Researcher: The target is a bacterial HicB family protein, with this sequence: MKTSDRYLKIVEWSEEDQCYVGTCPGLMLGGIHGDEEAKVYRELCQVVEEWIDIYEQDGEPLPEATAGREYSGKFVVRVGQDLHKALAIGAMRHGESLNEHCVHLLREERARYGENKRAQRISGRARPSRKR

The starting minibinder has this sequence: MSRGKSAAELADEFFELDSSRREILVRRLRRAFDPEFAEAVGEEIAARLARDPRKRLPRSRRRAADDDLVEVLPGRASPEQVARLERLGFRVR

A model of the two together, with the target as the first chain:
């Protein structure tokens, strides 16, 4: 397993730039772009290796690994007083805990995001999907 | 002395690079083994951007290397740092 395997590599289509863009969050600055997804991925892998070499040459510690990271399922969000109150009232209305209510809402938004991304790929021009 | 790449030639190559490779070049230039050469490259790139700002990569949402290029690293480079700059096409004296 190479050191570079520890870092997420993302290649995705950019509507703004009308090309594929490859990035490696947390490790690499900037991106690699091009018209062919597979070529962008190969070049991304090469540039990630160059970034790792730079960290070693500069005597800097590598950033924390981003691939295969374990997630506890716990985190803290500071939502402000107004949203906190709205979420607490919403939880009471649904007969569930604040945590259960928040998880439900987050799961709904994640599903909506996934549907919007698939629609973007099929239609070539995405529209935000909002449920009323 | 054999002729390596000049500051102008390296600036030409800089503008052909993707934004991440521009960031790599800036970082290596900041660690440059020859501060005068690194400054000459930075000055050449800055001058070209001043004449034509469209040479920046317009889609880079991360700070582009071309916006931050002109820092020159102090001190003398090790032989390994020299070899690395030469692989990037810098002329190191």
């Amino acid at each position: 397993m190479k050191t570079s395997d520890r870092y997420l590599k993302i290649v995705e289509w950019s509507e703004e730039d009308q090309c594929y863009v490859g990035t490696c969050p947390g490790l690499m600055l900037g991106g690699i772009h091009g018209d062919e997804e597979a070529k962008v991925y190969r070049e991304l892998c090469q540039v990630v290796e160059e970034w790792i070499d730079i960290y070693e040459q500069d005597g800097e510690p590598l950033p924390e690994a981003t691939a295969g990271r374990e997630y506890s399922g716990k985190f803290v969000v500071r939502v402000g007083q107004d949203l906190h109150k709205a979420l607490a009232i919403g939880a009471m209305r649904h007969g569930e805990s604040l945590n259960e209510h928040c998880v439900h809402l987050l799961r709904e938004e994640r599903a909506r995001y996934g549907e919007n991304k698939r629609a973007q790929r099929i239609s070539g021009r995405a529209r935000p999907s909002r449920k009323r | 002395m054999s002729r390596g790449k000049s500051a102008a030639e390296l600036a030409d190559e800089f503008f052909e690079l993707d934004s991440s490779r521009r960031e790599i070049l800036v970082r290596r230039l900041r660690r440059a083994f020859d501060p005068e050469f690194a400054e000459a490259v930075g000055e050449e790139i800055a001058a070209r951007l001043a004449r034509d700002p469209r040479k920046r990569l317009p889609r880079s949402r991360r700070r582009a290397a071309d916006d931050d290029l002109v820092e020159v690293l102090p001190g003398r480079a090790s032989p390994e740092q020299v070899a690395r700059l030469e692989r990037l096409g810098f002329r190191v004296r």

How does it sit?

Modeller: All structures and outcomes here are computed, with no binding measured. The binder leads with its second helix. Its S19 and S20 hydrogen-bond to the backbone of target G31, and S20 also bonds to target W51 and the L29 backbone. Binder E23 and I24 lie against target W51, and R21 against target V47. Farther along, binder R27 forms salt bridges with target D58 and E60, and R31 with D58. Just before the helix, binder D18 meets target I32 and H33, close to the like-charged E43.

Researcher: The starting design is our baseline. Is the binder swap A47->R expected to enhance or reduce affinity?

Modeller: It is expected to do neither, so the baseline stays. The pose shifts, but this position in helix 3 has no steady contact with the target as either alanine or arginine.

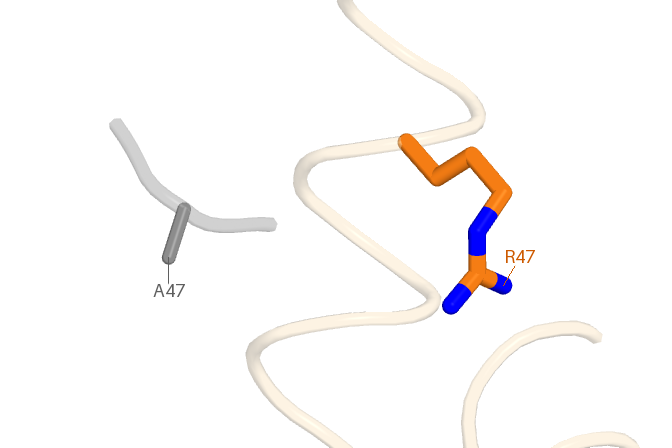
A47->R, with the old binder laid onto the new pose, the old side chain gray and the new orange; target residues, blue in close-ups, are too distant to appear. Only one of the repeated predictions is pictured each time, with dashes for its possible hydrogen bonds; some don't hold up in repeat predictions, and the text doesn't count them.

Researcher: How do D18->N and E23->D together affect recognition of the target?

Modeller: Predicted recognition suffers, and both are dropped. In the baseline, binder D18 hydrogen-bonds to target H33, and binder E23 rests on target L29 and W51. The variant cannot be placed reliably. The shorter aspartate may cover that nonpolar surface poorly, but either swap could be responsible.

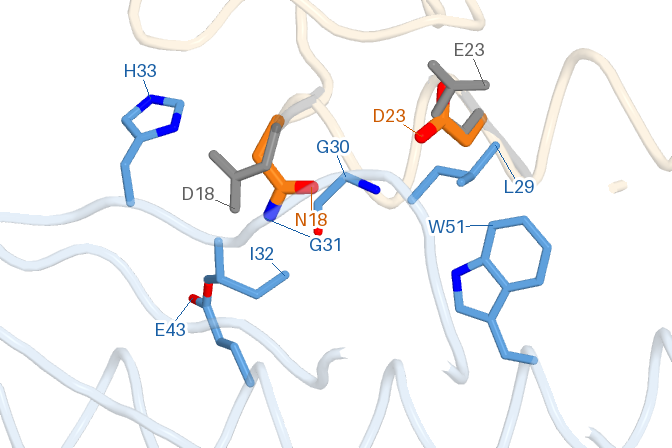
D18->N and E23->D with target L29, I32, H33, E43 and W51.

Researcher: How would you classify the predicted effect of S20->L on affinity?

Modeller: Detrimental in the model, so serine stays. Binder S20 nestles against target M28, G30 and G31 while bonding to W51 and the L29 backbone. With leucine, no dependable pose emerges. Its greater bulk and lack of a hydroxyl probably suit this close fit badly.

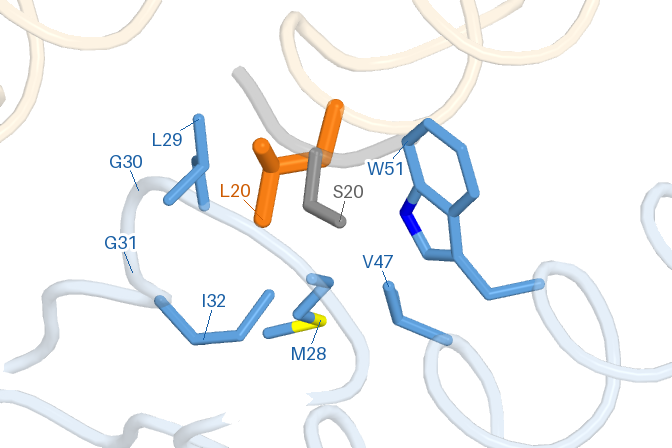
S20->L among target M28, L29, G30, G31 and W51.

Researcher: Should we expect E23->F with A47->R to raise or lower affinity?

Modeller: They are expected to raise it, and the pair enters the baseline. Binder F23 keeps the glutamate's contacts with target L29 and W51 and adds G30. The pose shifts, binder R59 gains a salt bridge to target E16, and binder D18 is no longer close to target E43. R47 still has no steady contact and changes little alone, so F23 is the likely cause. An aromatic ring plausibly suits this nonpolar patch better than a charge.

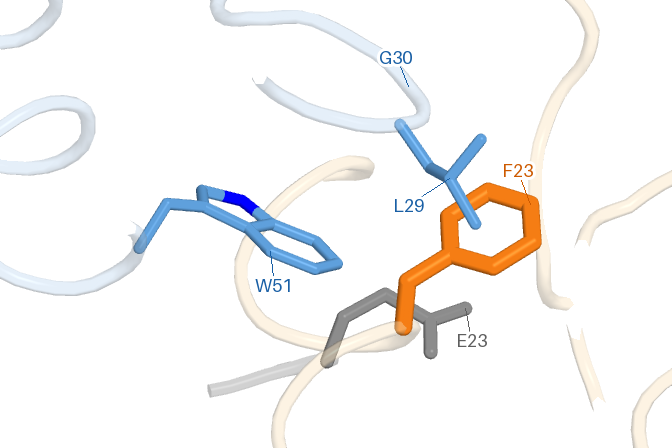
E23->F beside target L29, G30 and W51.

Researcher: Help me understand what P58->R does to recognition.

Modeller: Predicted recognition is essentially the same, and proline stays. Binder P58, in a loop, touches target D17, and arginine turns that into a salt bridge. Binder D18 also gains a hydrogen bond to target H33, but binder R59 loses its bridge to target E16. The changes may cancel.

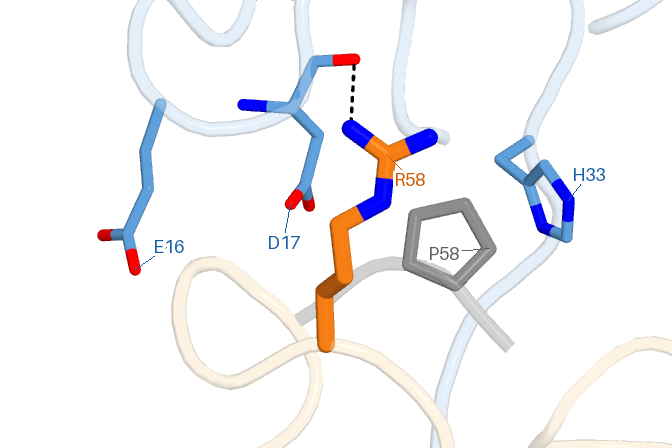
P58->R near target E16, D17 and H33.

Researcher: Is S19->K with S20->H enhancing, neutral or detrimental for predicted affinity?

Modeller: Strongly detrimental, by the prediction, and neither is kept. Both binder serines bond to the backbone of target G31, whereas the variant has no trustworthy placement. A histidine ring may crowd the site as leucine seems to, though this trial does not separate the swaps.

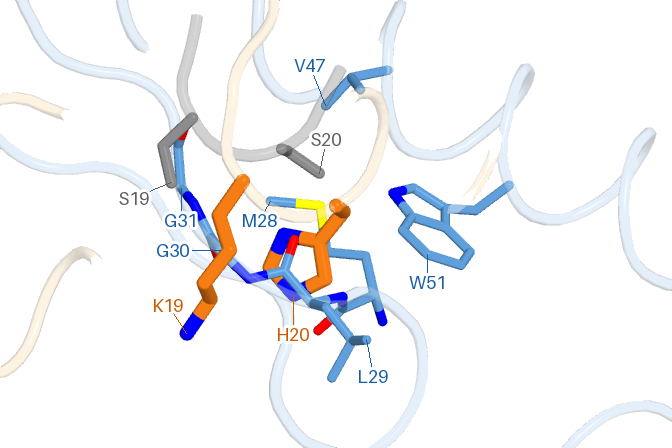
S19->K and S20->H laid onto the baseline pose, with target L29, G30, G31 and W51.

Researcher: Is S20->D alone expected to strengthen or weaken binding?

Modeller: It is expected to weaken it greatly, so it is discarded. The serine's snug arrangement against target G30, G31 and W51 gives way to an uncertain pose. Polarity alone is evidently insufficient: aspartate is larger, and would probably bury a charge near backbone carbonyls.

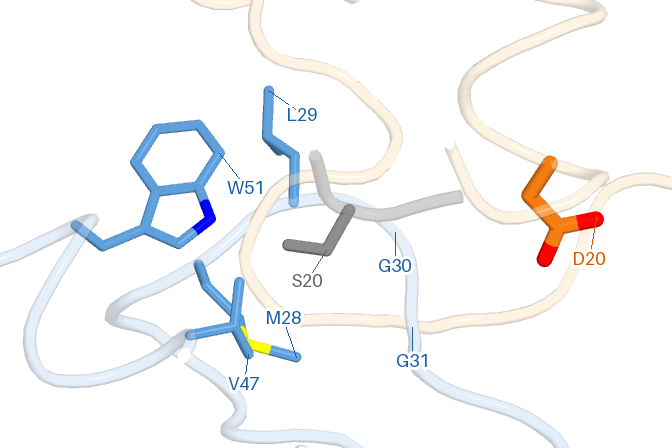
S20->D laid onto the baseline pose, with target M28, L29, G30, G31 and W51.

Researcher: What happens to recognition with S19->K and F23->M?

Modeller: It is predicted to suffer, and the baseline holds. Binder K19 touches target G30 and keeps the main-chain bond to G31, but loses the serine's additional hydrogen bond. Binder M23 meets target L29 and W51 without reaching G30. As the pose shifts, binder R21 trades its salt bridge with target E50 for one with E43. Either swap could carry the cost. Since K19 permits a pose here, H20 looks the likelier reason the earlier pair lacks one.

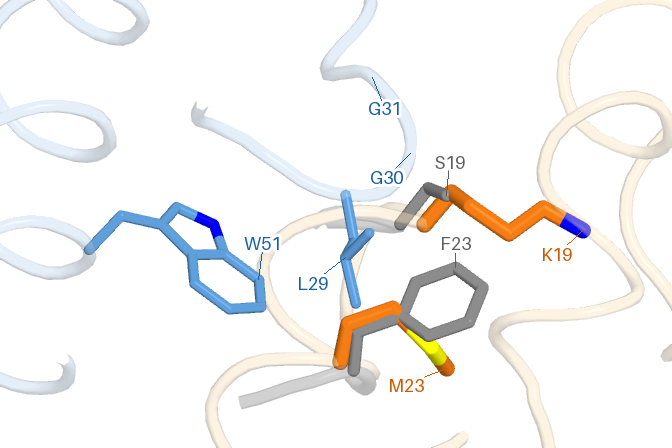
S19->K and F23->M with target L29, G30, G31 and W51.

Researcher: How do you classify F23->D with I24->G?

Modeller: As highly detrimental to predicted affinity, so both are rejected. Binder F23 and I24 together cover target L29, G30, W51 and I54, and without them the model finds no convincing pose. Lost hydrophobic packing is a likely reason, and glycine may also loosen the helix.

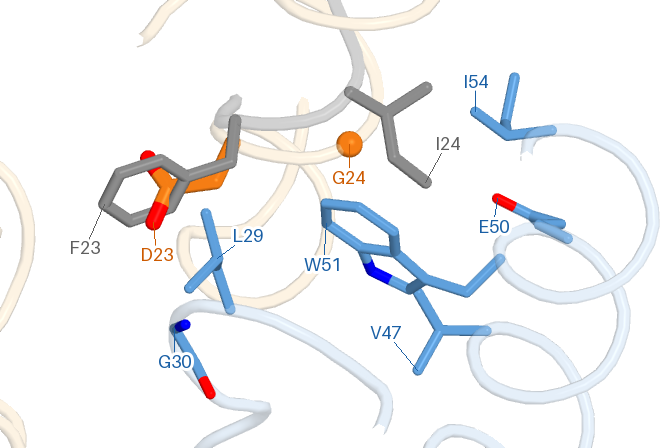
F23->D and I24->G laid onto the baseline pose, with target L29, G30, W51 and I54.

Researcher: Are V72->L and V82->L expected to enhance or reduce affinity?

Modeller: They are expected to enhance it, and both join the baseline. These positions, in binder helices 4 and 5, make no steady target contact before or after, and binder R59 loses its salt bridge to target E16. The contacts do not explain the gain, though leucine might improve the binder's own packing.

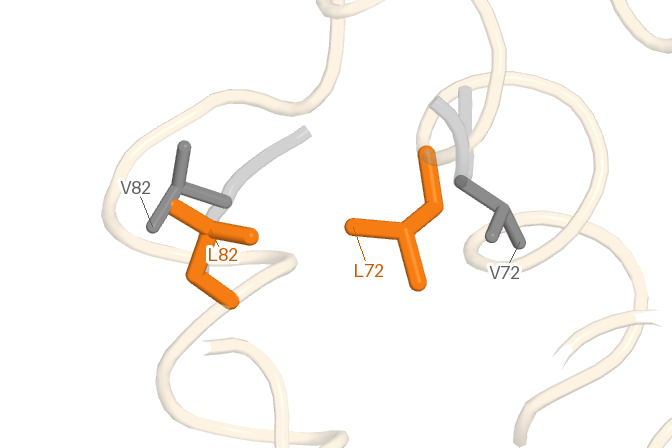
V72->L and V82->L, with no target residue near enough to draw.

Researcher: How well does the binder recognise the target with R21->F and R61->A?

Modeller: Far less well in the prediction, so both arginines stay. Binder R21 lies on target V47 and forms a salt bridge with E50, while binder R61 has no steady partner in this baseline. The variant's placement is unreliable. Removing positive charges may hurt against such an acidic surface, but neither swap is tested alone.

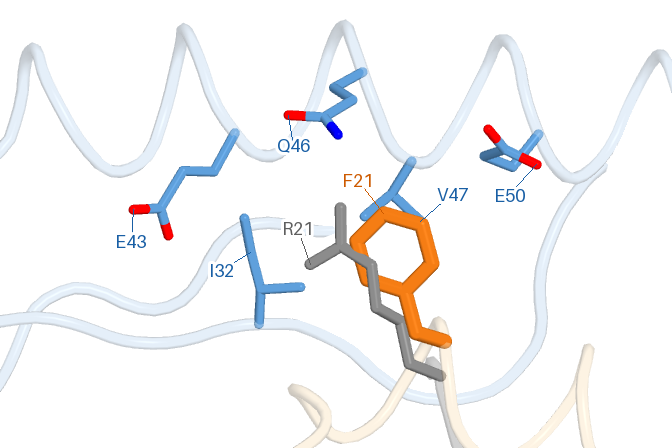
R21->F with target I32, E43, Q46, V47 and E50.

Researcher: Would you call P74->R enhancing, neutral or detrimental?

Modeller: Enhancing for predicted affinity, and it becomes part of the baseline. Neither proline nor arginine at this helix 4 position steadily touches the target, though binder R21 gains packing against target E50. Proline can strain a helix, so the benefit may come indirectly through the binder's fold.

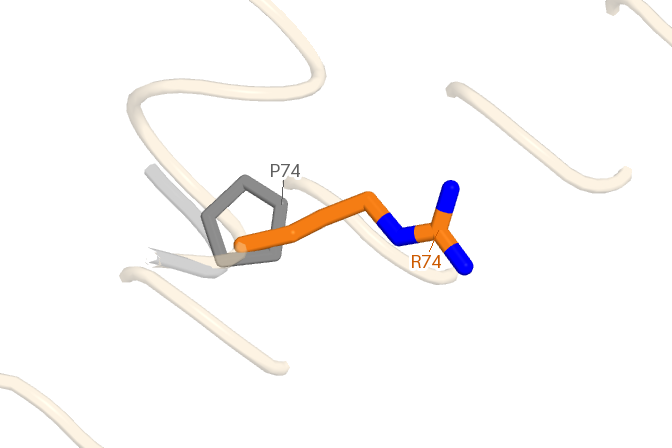
P74->R, with no target residue close enough to show.

Researcher: Should L88->S with R91->P increase or decrease predicted affinity?

Modeller: Neither is expected, and the baseline is unchanged. Binder position 88 only grazes target L29 with either side chain. Proline removes binder R91's packing and salt bridge with target E60, which suggests that this loop contact is dispensable, at least in this pairing.

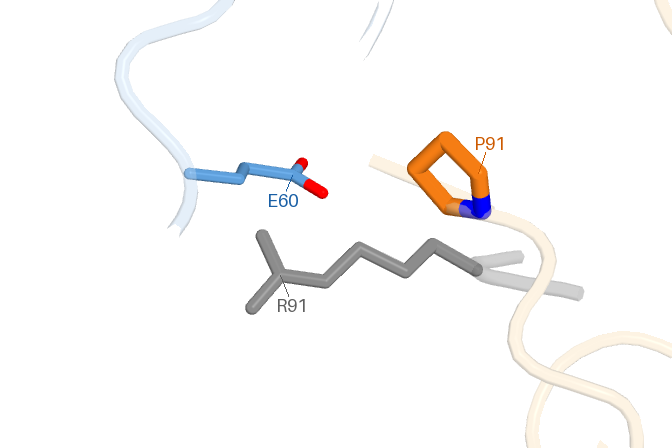
R91->P beside target E60.

Researcher: What is the effect of S19->Y and F23->H on recognition?

Modeller: Predicted recognition suffers badly, and neither is carried forward. Binder Y19 leans on target G30 but loses the serine's hydrogen bonds to G31. Binder H23 retains target L29 and W51 but not G30, and binder D18 loses its bond to target H33. Disrupted backbone pairing and a more polar ring could both contribute.

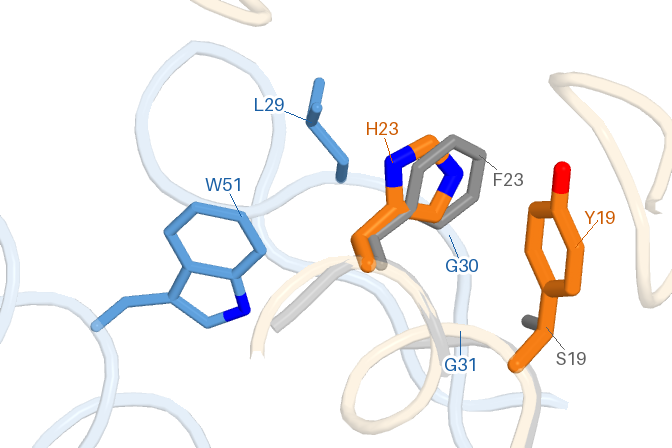
S19->Y and F23->H with target L29, G30, G31 and W51.

Researcher: Which class does S20->R with G89->A fall into?

Modeller: Strongly detrimental to modelled affinity, so both are dropped. In the baseline, binder G89 only brushes target L29, while binder S20 bonds to target L29, G31 and W51. The variant has no credible pose. Given the single swaps at position 20, bulky arginine is the main suspect, although alanine is not cleared.

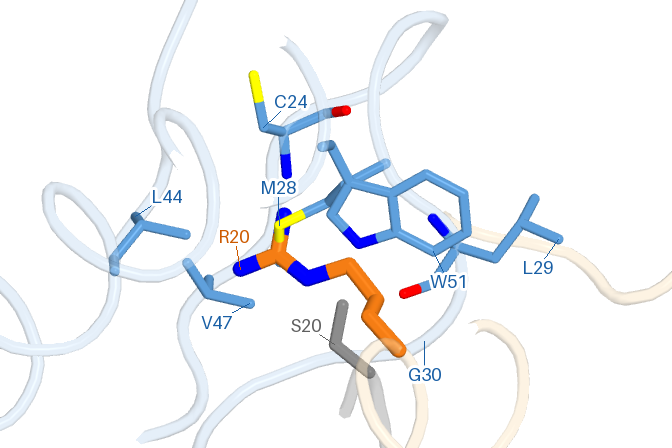
S20->R laid onto the baseline pose, with target C24, M28, L44, V47 and W51.

Researcher: Are D18->R and L57->I expected to strengthen or weaken binding?

Modeller: They are expected to weaken it sharply, and the baseline stands. Binder R18 still lies on target I32 and H33, now bonds to the H33 backbone, and gains a salt bridge with E43. Binder position 57 loses only a glancing touch on H33. These contacts do not explain the drop, and a new salt bridge is clearly no guarantee of improvement.

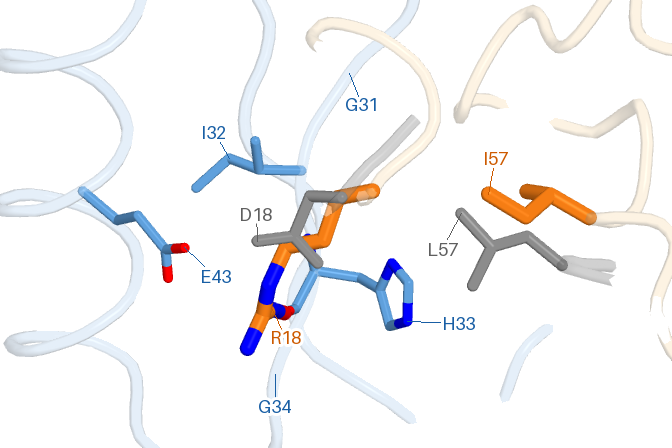
D18->R and L57->I with target I32, H33 and E43.

Researcher: How does recognition respond to I24->L and F90->L?

Modeller: It worsens in the prediction, so neither stays. Binder L24 keeps target W51 and I54 and adds E50. Binder L90 still touches target L29, while neighbouring R91 stops packing against target E60. Both swaps preserve hydrophobic character, so shape may matter at one or both sites.

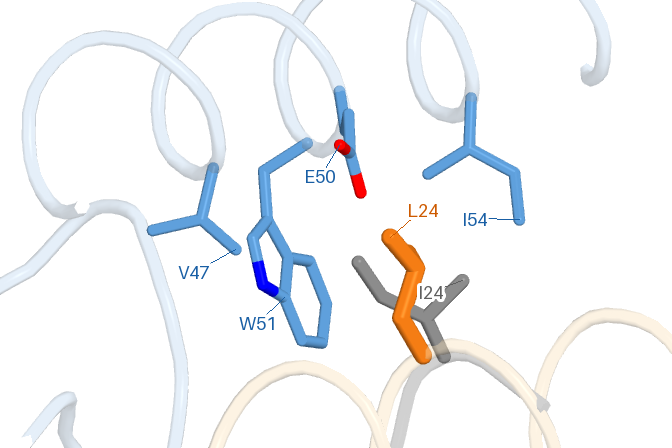
I24->L with target V47, E50, W51 and I54.

Researcher: Classify S20->G with F23->L: enhancing, neutral or detrimental?

Modeller: Very detrimental to predicted affinity, and both are rejected. Binder G20 keeps only the main-chain bond to target G31, losing the serine's packing and its bonds to L29 and W51. Binder L23 loses target G30, and binder D18 and S60 lose hydrogen bonds to target H33 and D17, respectively. Small size alone may not suffice at position 20, though losing the ring could also matter.

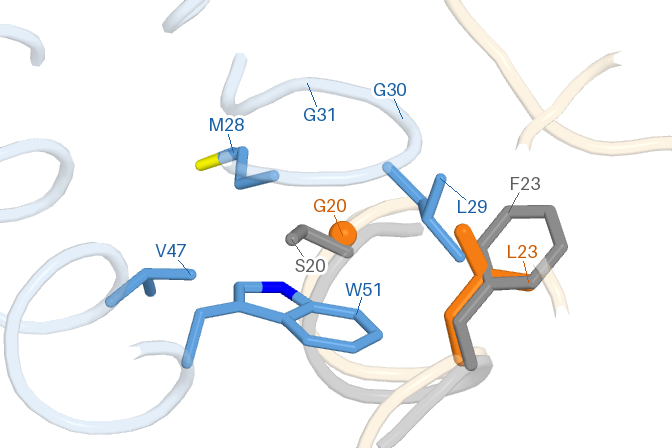
S20->G and F23->L with target L29, G30, G31 and W51.

Researcher: Do you expect R28->Y with G89->W to enhance or reduce affinity?

Modeller: A large reduction is expected, so neither is adopted. Binder R28 skims target I54 and Q57, whereas tyrosine has no steady contact. Binder W89 rests on target L29, which glycine hardly reaches, but binder R91 loses its hold on target E60. That loss is tolerated in the R91->P trial, so the contacts leave the size of this drop unexplained.

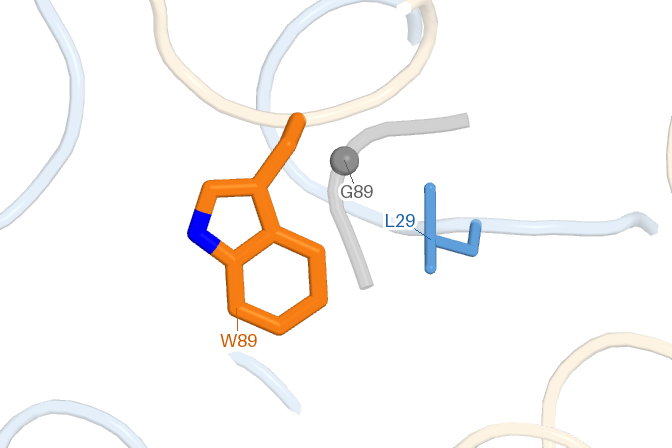
G89->W beside target L29.

Researcher: Which design is best overall?

Modeller: The one carrying E23->F, A47->R, V72->L, P74->R and V82->L, which is predicted to bind far better than the start and has a confidently modelled interface. Its sequence is: MSRGKSAAELADEFFELDSSRRFILVRRLRRAFDPEFAEAVGEEIARRLARDPRKRLPRSRRRAADDDLVELLRGRASPEQLARLERLGFRVR

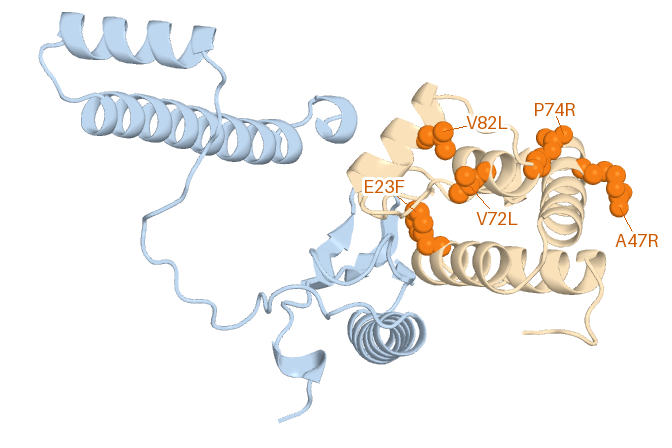
The final complex, with the target pale blue, the binder pale orange and side chains that differ from the start as orange spheres.

Researcher: What does this target want from a binder?

Modeller: The predictions favor a helix that begins tight against target G30 and G31, with serines at binder positions 19 and 20. S20 is the clearest preference, apparently for its small size and hydroxyl together. Next come hydrophobic side chains for target L29, W51 and I54, with binder F23 and I24 the best of those tried.

Around that core, the favored design meets acidic residues with arginines: binder R21 pairs with target E50, R27 with D58 and E60, and R31 with D58. In the loops, binder R61 and R62 reach target E12 and D17, D18 bonds to target H33, and F90 covers target L29. Away from the interface, the predictions also favor R74 and the L72 and L82 pair in the binder.

They argue against bulk or charge at binder position 20, against stripping the hydrophobic side chains from 23 and 24, and against judging a swap by one added contact.